# Reshaping a minibinder for a cell wall-associated hydrolase

The target is a cell wall-associated hydrolase from Gammaproteobacteria.

Target sequence: MQAVGMVVMEKTFKIPKPFIHVKYNPQRIPGVENQVNLNLGANCQVYAYELLRYFGKNPPMYRSSELWRDSQYTAKTKNYKILDLMLYNKTPQSYGAHVGIYVGNGNVLHLSSDIGYPVIQKHEELILQEKYSCFIGAKRVIS

Starting binder: QTRAERFAERYAELIHALNLLKKDKEKAKKYAENAIKKLKESGEPDAKSALMIFAGVYGKVMGEEAYKKVYDEI

The two are predicted to dock like this:
Amino acid sequence: MQAVGMVVMEKTFKIPKPFIHVKYNPQRIPGVENQVNLNLGANCQVYAYELLRYFGKNPPMYRSSELWRDSQYTAKTKNYKILDLMLYNKTPQSYGAHVGIYVGNGNVLHLSSDIGYPVIQKHEELILQEKYSCFIGAKRVIS
Amino acid sequence: QTRAERFAERYAELIHALNLLKKDKEKAKKYAENAIKKLKESGEPDAKSALMIFAGVYGKVMGEEAYKKVYDEI
Repeated sequence: MQAVGMVVMEKTFKIPKPFIHVKYNPQRIPGVENQVNLNLGANCQVYAYELLRYFGKNPPMYRSSELWRDSQYTAKTKNYKILDLMLYNKTPQSYGAHVGIYVGNGNVLHLSSDIGYPVIQKHEELILQEKYSCFIGAKRVIS
Repeated sequence: QTRAERFAERYAELIHALNLLKKDKEKAKKYAENAIKKLKESGEPDAKSALMIFAGVYGKVMGEEAYKKVYDEI
């Protein structure tokens, strides 16, 4: 039991079992496969979209620039909710942007080549890294 | 010792283990196992995130089975 009054009850997002040990695989990109098999790995986008599908969302299998431009199946938001897509790049451009999933309390679940397996990191820690230093924005699946 | 100081100390131990991987994988593994145990026992709210990051980077060097062993202890 933490003794200080600033200790808060924090609920941490629990990564579903099929999504815990997914290995980063740069060849597993959106739109290449009819059916995704996470045992063969995923890139950041496939991981995020499959996680959303696991929770009942139906995002299109867009690459990052298409995702950012889309207004049919997703909407931009500045009031982040769990399962919002979070896009990062080293420039303000959406092309090639890294995609993670907001999981509450400022935390982002993502699968990156740098780490090679899924991790949860603070949004603020991600933007301190050069390759993620430009937060493009958040997208919410609306369909 | 404050909560922040304990976390910083344990985090530094994990970073040290990663640096040892460049020189001596067996020594790095032993050091990592001790640091993981201390961090898990700490109860710190950020411990799980730090261990997940460590497991991933560790696994890139040591292999997928090593990653799974570390992760499953989290």

Every structure and outcome here comes from computer prediction, with no experiment behind it.

## Round 1

Problem: What do G56D and K60E in the binder's helix 3, plus E64L in helix 4, do?

Solution: They come out behind in the prediction, so the starting design remains the reference. Binder Lys60 hydrogen-bonds to the backbone of target Ser113 and Asp114 and lies against Ile115 and Gly116. The variant has no reliable pose, but new acids near target Asp114 may be repelled.

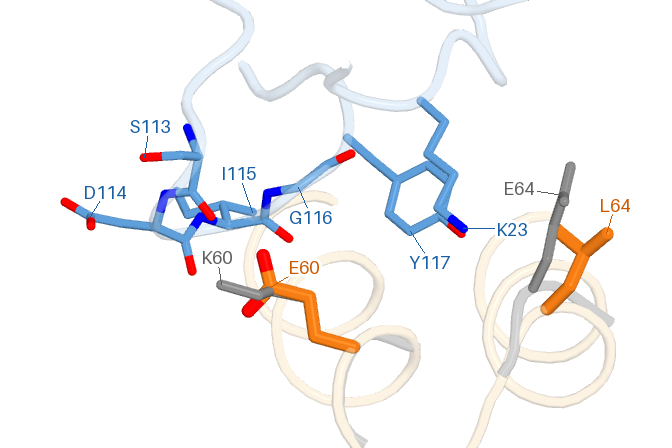
K60E and E64L overlaid on the reference pose near target Lys23, Asp114 and Tyr117, with old side chains gray, new ones orange and target residues blue. In every panel, a dashed line is a polar contact in that particular model; the text follows the consensus of the predictions, so the two can differ.

## Round 2

Problem: How does the binder fare with R3K, G43P, E64D and Y71R?

Solution: It is inferior by the score, and its placement becomes uncertain. Only Tyr71, in helix 4, makes substantial contact beforehand, resting on target Ile20 and His21. Arginine may be a poor substitute for that flat ring.

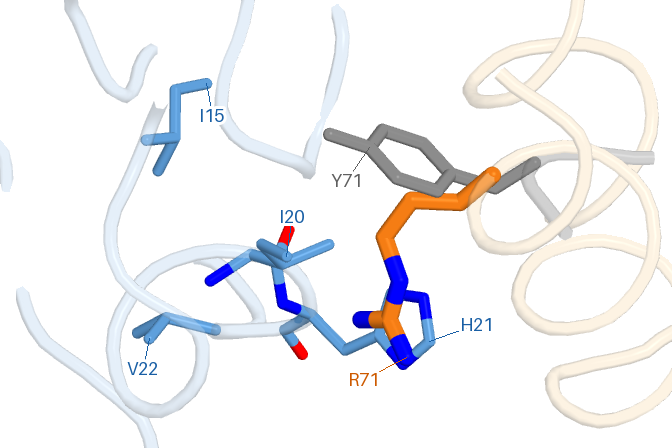
Y71R overlaid on the reference pose near target Ile20 and His21.

## Round 3

Problem: What follows from L18I, E41K and M52Q?

Solution: The trio is predicted to be harmless, though no improvement, and is not kept. In helix 1, binder Ile18 now reaches target Asp114 and Ile115, and Tyr11 meets target Leu128. However, Gln52 only grazes target Val119, where methionine sat snugly, and binder Ser49 and Lys60 lose hydrogen bonds to the backbone of target Ile120 and Asp114, respectively. Gains and losses seem to cancel.

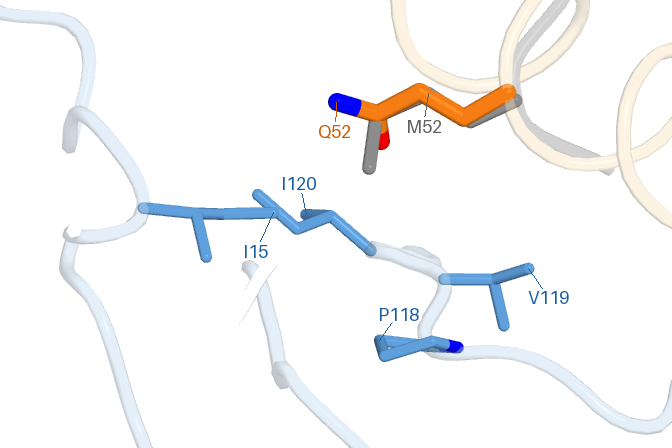
M52Q beside target Ile15, Pro118, Val119 and Ile120.

## Round 4

Problem: What is the effect of R3Y, I53F, Y67F and K68E?

Solution: The prediction marks them as damaging. In the reference, binder Tyr67 hydrogen-bonds to the backbone of target Ile20 and leans on His21 and Tyr117, while binder Lys68 also touches His21. Phenylalanine lacks the hydroxyl for that bond, a possible reason no dependable pose emerges.

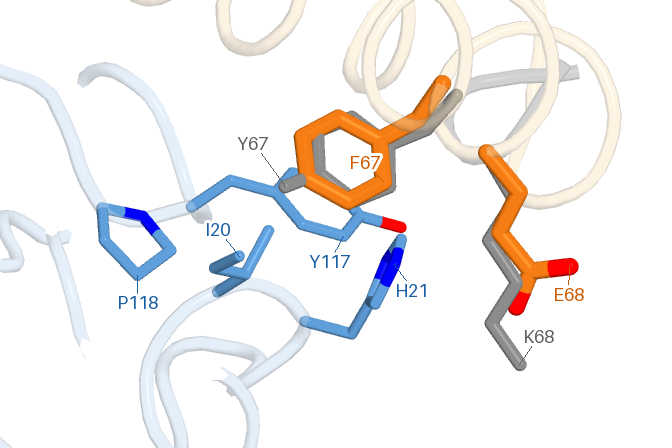
Y67F and K68E near target Ile20, His21 and Tyr117.

## Round 5

Problem: Where do R3F, S49A, K60P and Y71K leave the design?

Solution: It comes out behind, with no convincing predicted pose. Alanine removes the binder's Ser49 hydroxyl, a likely partner for the backbone of target Ile120. Proline at 60 cannot replace lysine's hydrogen bonds and may distort helix 3.

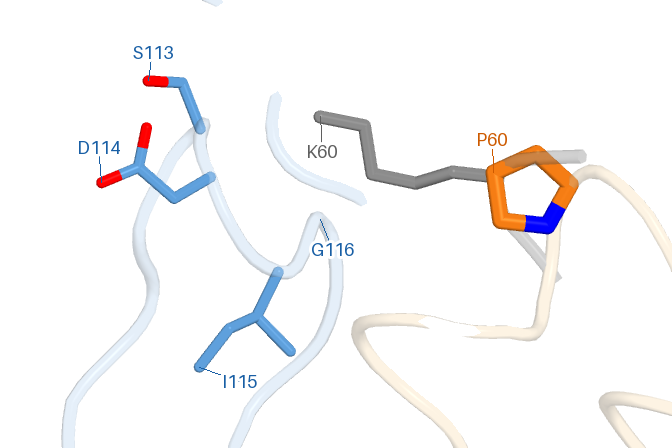
K60P overlaid on the reference pose beside target Ser113 to Gly116.

## Round 6

Problem: What happens when helix 3 takes M52Y, I53Y and G56F?

Solution: These replacements are predicted to be harmful. Binder Met52 rests on target Val119, and Ile53 fits against target Ile115, Val119 and Gln121. The model cannot settle on a pose, perhaps because the rings overfill this space.

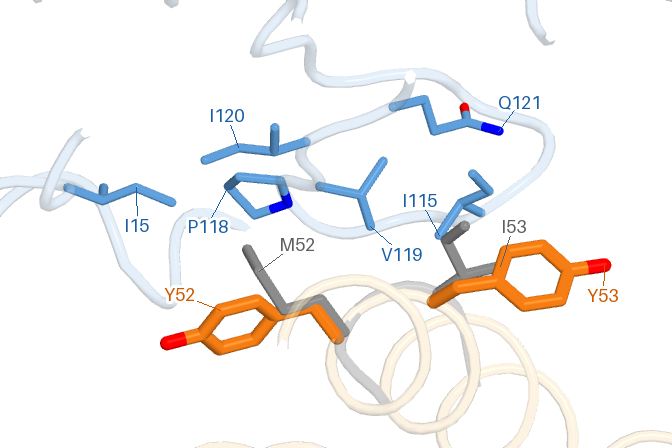
I53Y and M52Y overlaid on the reference pose near target Ile115, Val119 and Gln121.

## Round 7

Problem: How do R3Y, I53Y, K60L and Y67I compare with the reference?

Solution: The variant is inferior by the score and lacks a trustworthy pose. Leucine and isoleucine side chains cannot hydrogen-bond, so binder positions 60 and 67 probably lose their hold on the target backbone.

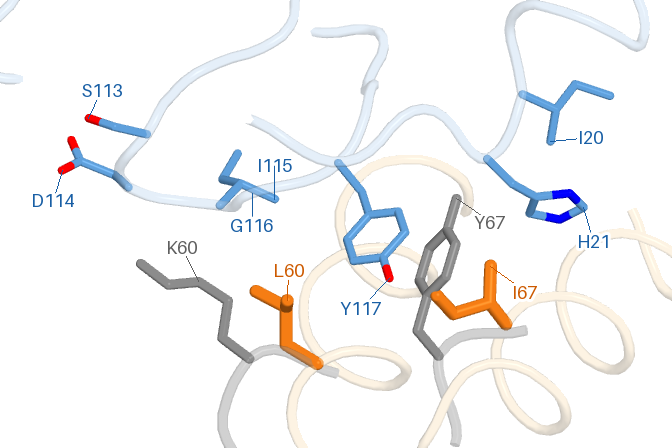
K60L and Y67I near target Ile20, His21, Asp114 and Tyr117.

## Round 8

Problem: What comes of M52Q, E64T and Y67R?

Solution: Together they are predicted to be damaging. They alter binder Met52's contact with target Val119, Glu64's faint contact with target Lys23 and Tyr117, and Tyr67's bond to target Ile20. Without a credible new pose, the contacts do not reveal the cause.

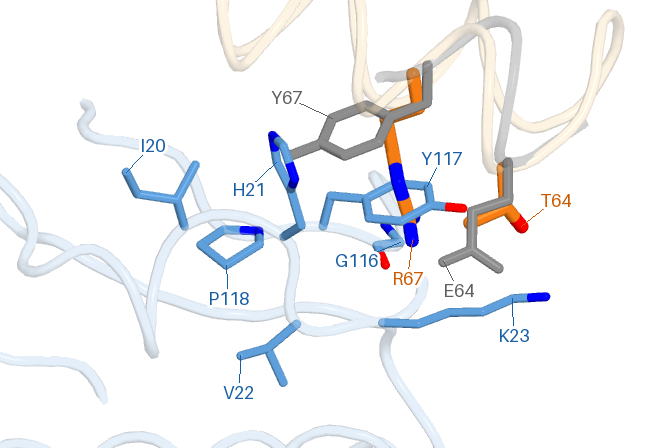
Y67R and E64T overlaid on the reference pose near target Ile20, His21, Lys23 and Tyr117.

## Round 9

Problem: What does the prediction make of M52F, G56E and Y67F?

Solution: This set comes out behind, its binding position unresolved. Binder Gly56 just brushes target Ile115 and Tyr117, so a side chain there may lack room. The hydroxyl of binder Tyr67 also disappears again.

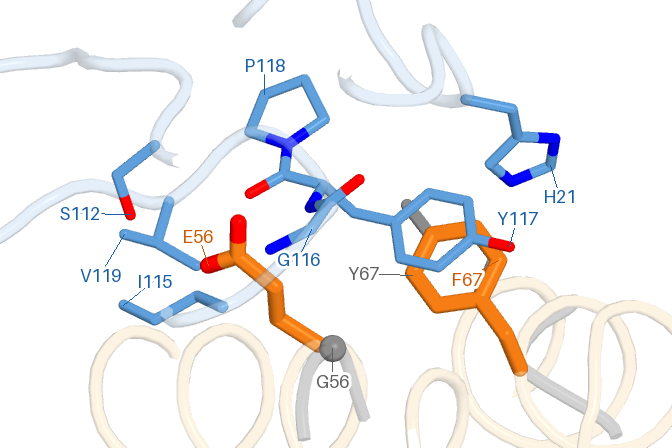
Y67F and G56E overlaid on the reference pose near target His21, Ile115 and Tyr117.

## Round 10

Problem: What do R3E, E64D and Y71F change?

Solution: They are predicted to be harmful, and no firm pose results. Phenylalanine preserves the ring that binder Tyr71 lays on target Ile20 and His21, and the other two positions have little or no contact. The contacts leave this loss unexplained.

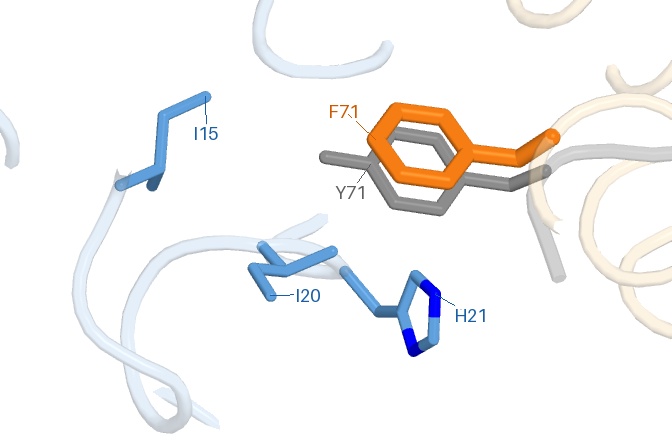
Y71F beside target Ile15, Ile20 and His21.

## Round 11

Problem: How does the design respond to R3L, K60H, E64V and Y71S?

Solution: By the score it is inferior, and its docking is unclear. Histidine at binder position 60 may be too short to reach the backbone of target Asp114, while serine at 71 offers little surface to target Ile20 and His21.

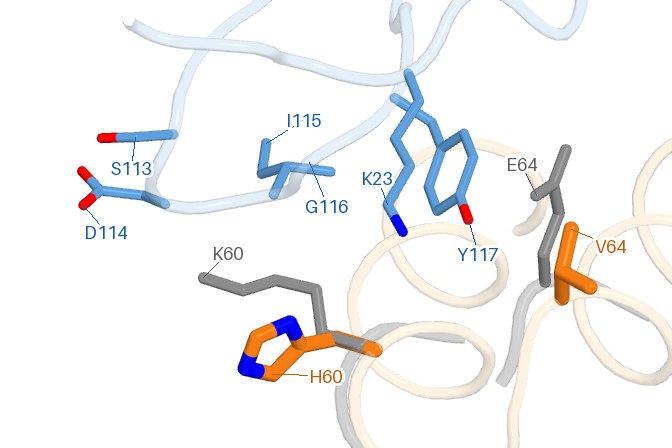
K60H and E64V overlaid on the reference pose near target Lys23, Asp114 and Tyr117.

## Round 12

Problem: What results from G56F, V57I, K60Y and Y67N?

Solution: The combination is predicted to be damaging. Binder positions 56, 57 and 60 all border target Ile115, and all grow bulkier. Crowding is plausible, though no reliable pose confirms it.

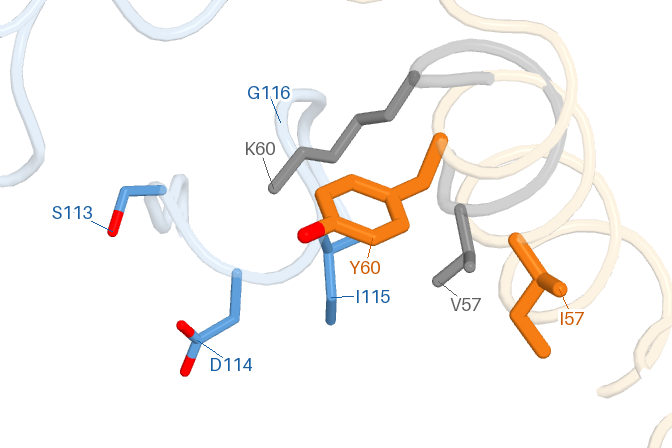
K60Y and V57I overlaid on the reference pose beside target Ser113 to Gly116.

## Round 13

Problem: Where does a binder with P45H, I53W, Y71S and D72I stand?

Solution: It comes out behind in the prediction, with no settled pose. Binder Pro45 and Asp72 hardly meet the target, so the likelier causes are bulky Trp53 against target Ile115 and Val119, and the lost ring at 71.

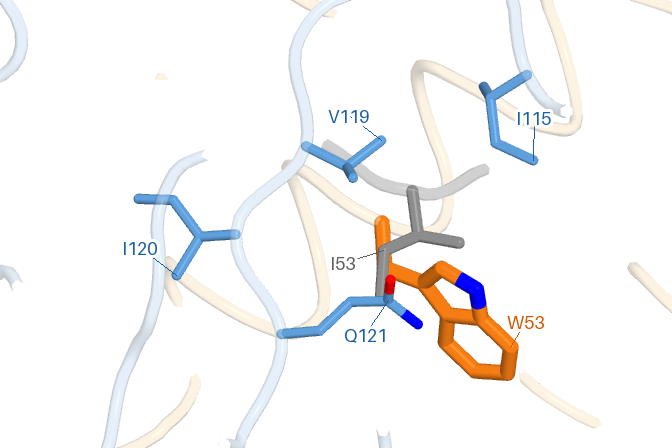
I53W near target Ile115, Val119 and Gln121.

## Round 14

Problem: What is the outcome of L14Y, K60R and Y67R?

Solution: They come out far ahead in the prediction and become the new reference. Binder Leu14 had no lasting contact, whereas Tyr14 lies against target Ile115, Gln121 and Gln129 and hydrogen-bonds to both glutamines. More of helix 1 joins in: Phe7 meets target Lys122 and Glu124, and Tyr11 bonds to the backbone of target Leu128.

Binder Arg60 keeps the bond to target Asp114's backbone, though not Ser113's. Arg67 keeps the bond to target Ile20's backbone and adds one to His21, while Ser49 loses its link to target Ile120. Arginine's reach and hydrogen-bond donors seem to suit these sites, but Y67R also appears in round 8, so context matters and no single replacement earns the credit.

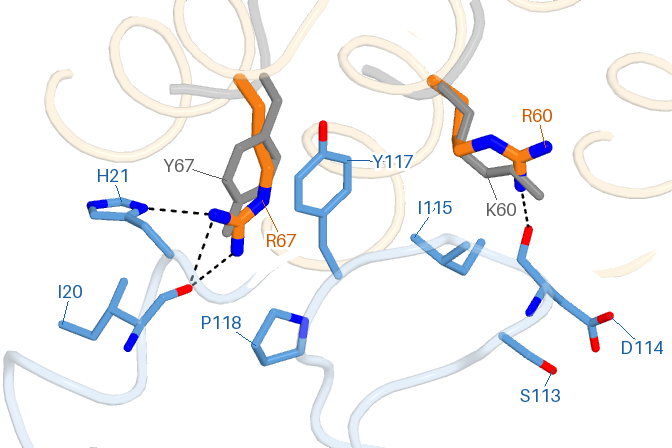
K60R and Y67R near target Ile20, His21, Asp114 and Tyr117.

## Round 15

Problem: What do F7Y, K30E, M52Q and E64T bring?

Solution: The group is predicted to be advantageous and is carried forward. Binder Tyr7 retains phenylalanine's contacts with target Lys122, Glu124, Glu125 and Leu128, and position 30 stays out of contact. Gln52 trades some packing for a hydrogen bond to target Ile120's backbone. Thr64 leaves target Lys23 but hydrogen-bonds to Tyr117 through both side chain and backbone.

Elsewhere, binder Arg67 gains a bond to target Pro118's backbone, Tyr11 moves its bond from target Leu128 to Glu130, and Tyr14 loses its bond to target Gln129. All of round 8's replacements are now present, suggesting that they depend on their surroundings, perhaps the engaged helix 1.

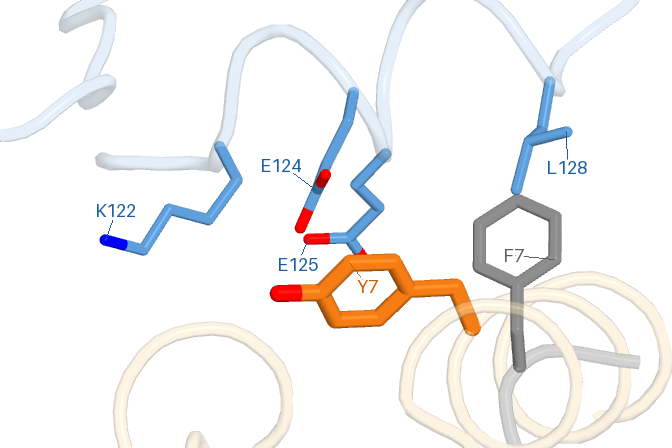
F7Y beside target Lys122, Glu124, Glu125 and Leu128, with the old binder overlaid on the new pose.

## Round 16

Problem: How do R3E, A8K, L18I and E41K play out?

Solution: The variant is superior by the score and becomes the reference. Binder Lys8 reaches target Leu128, which alanine did not, and Ile53 regains target Ile115 as Tyr14 leaves it. Ile18 touches target Asp114 as leucine did, and position 41 remains out of contact. Glu3 gives up arginine's salt bridge to target Glu124. Added packing may outweigh that loss, but the contacts only partly explain the gain.

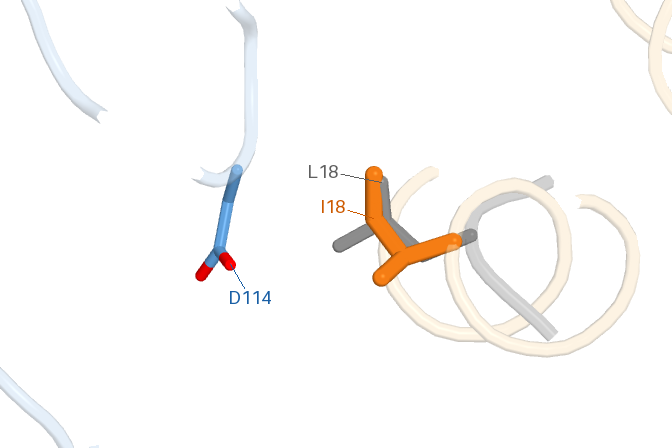
L18I beside target Asp114.

## The final design

The round 16 design is the best overall, far ahead of the start and with a confidently predicted interface.

Final binder: QTEAERYKERYAEYIHAINLLKKDKEKAKEYAENAIKKLKKSGEPDAKSALQIFAGVYGRVMGTEARKKVYDEI

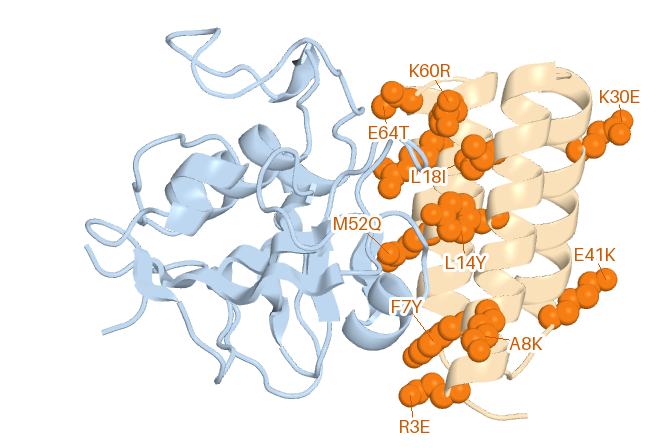
The final complex, with the target pale blue, the binder pale orange and side chains that differ from the start as orange spheres.

## What this target wants

The predictions favor a binder that engages the target with helices 1, 3 and 4, although grouped replacements make each preference an inference.

On helix 1, they favor tyrosines: binder Tyr7 against target Lys122, Glu124, Glu125 and Leu128, and Tyr11 and Tyr14 against target Gln129, with hydrogen bonds to Glu130 and Gln129, respectively. Binder Lys8 and Ile18 extend the packing.

On helices 3 and 4, they favor hydrogen-bond donors facing exposed target backbone: binder Ser49 and Gln52 at Ile120, Arg60 at Asp114, and Arg67 at Ile20 and Pro118. Small, polar Thr64 suits target Tyr117, Ile53 supplies compact packing on target Ile115 and Gln121, and Tyr71 covers target Ile20 and His21.

They disfavor combinations that put rings at binder positions 52 or 53, add a side chain at Gly56, remove the long basic residue at 60, make 67 nonpolar or replace Tyr71.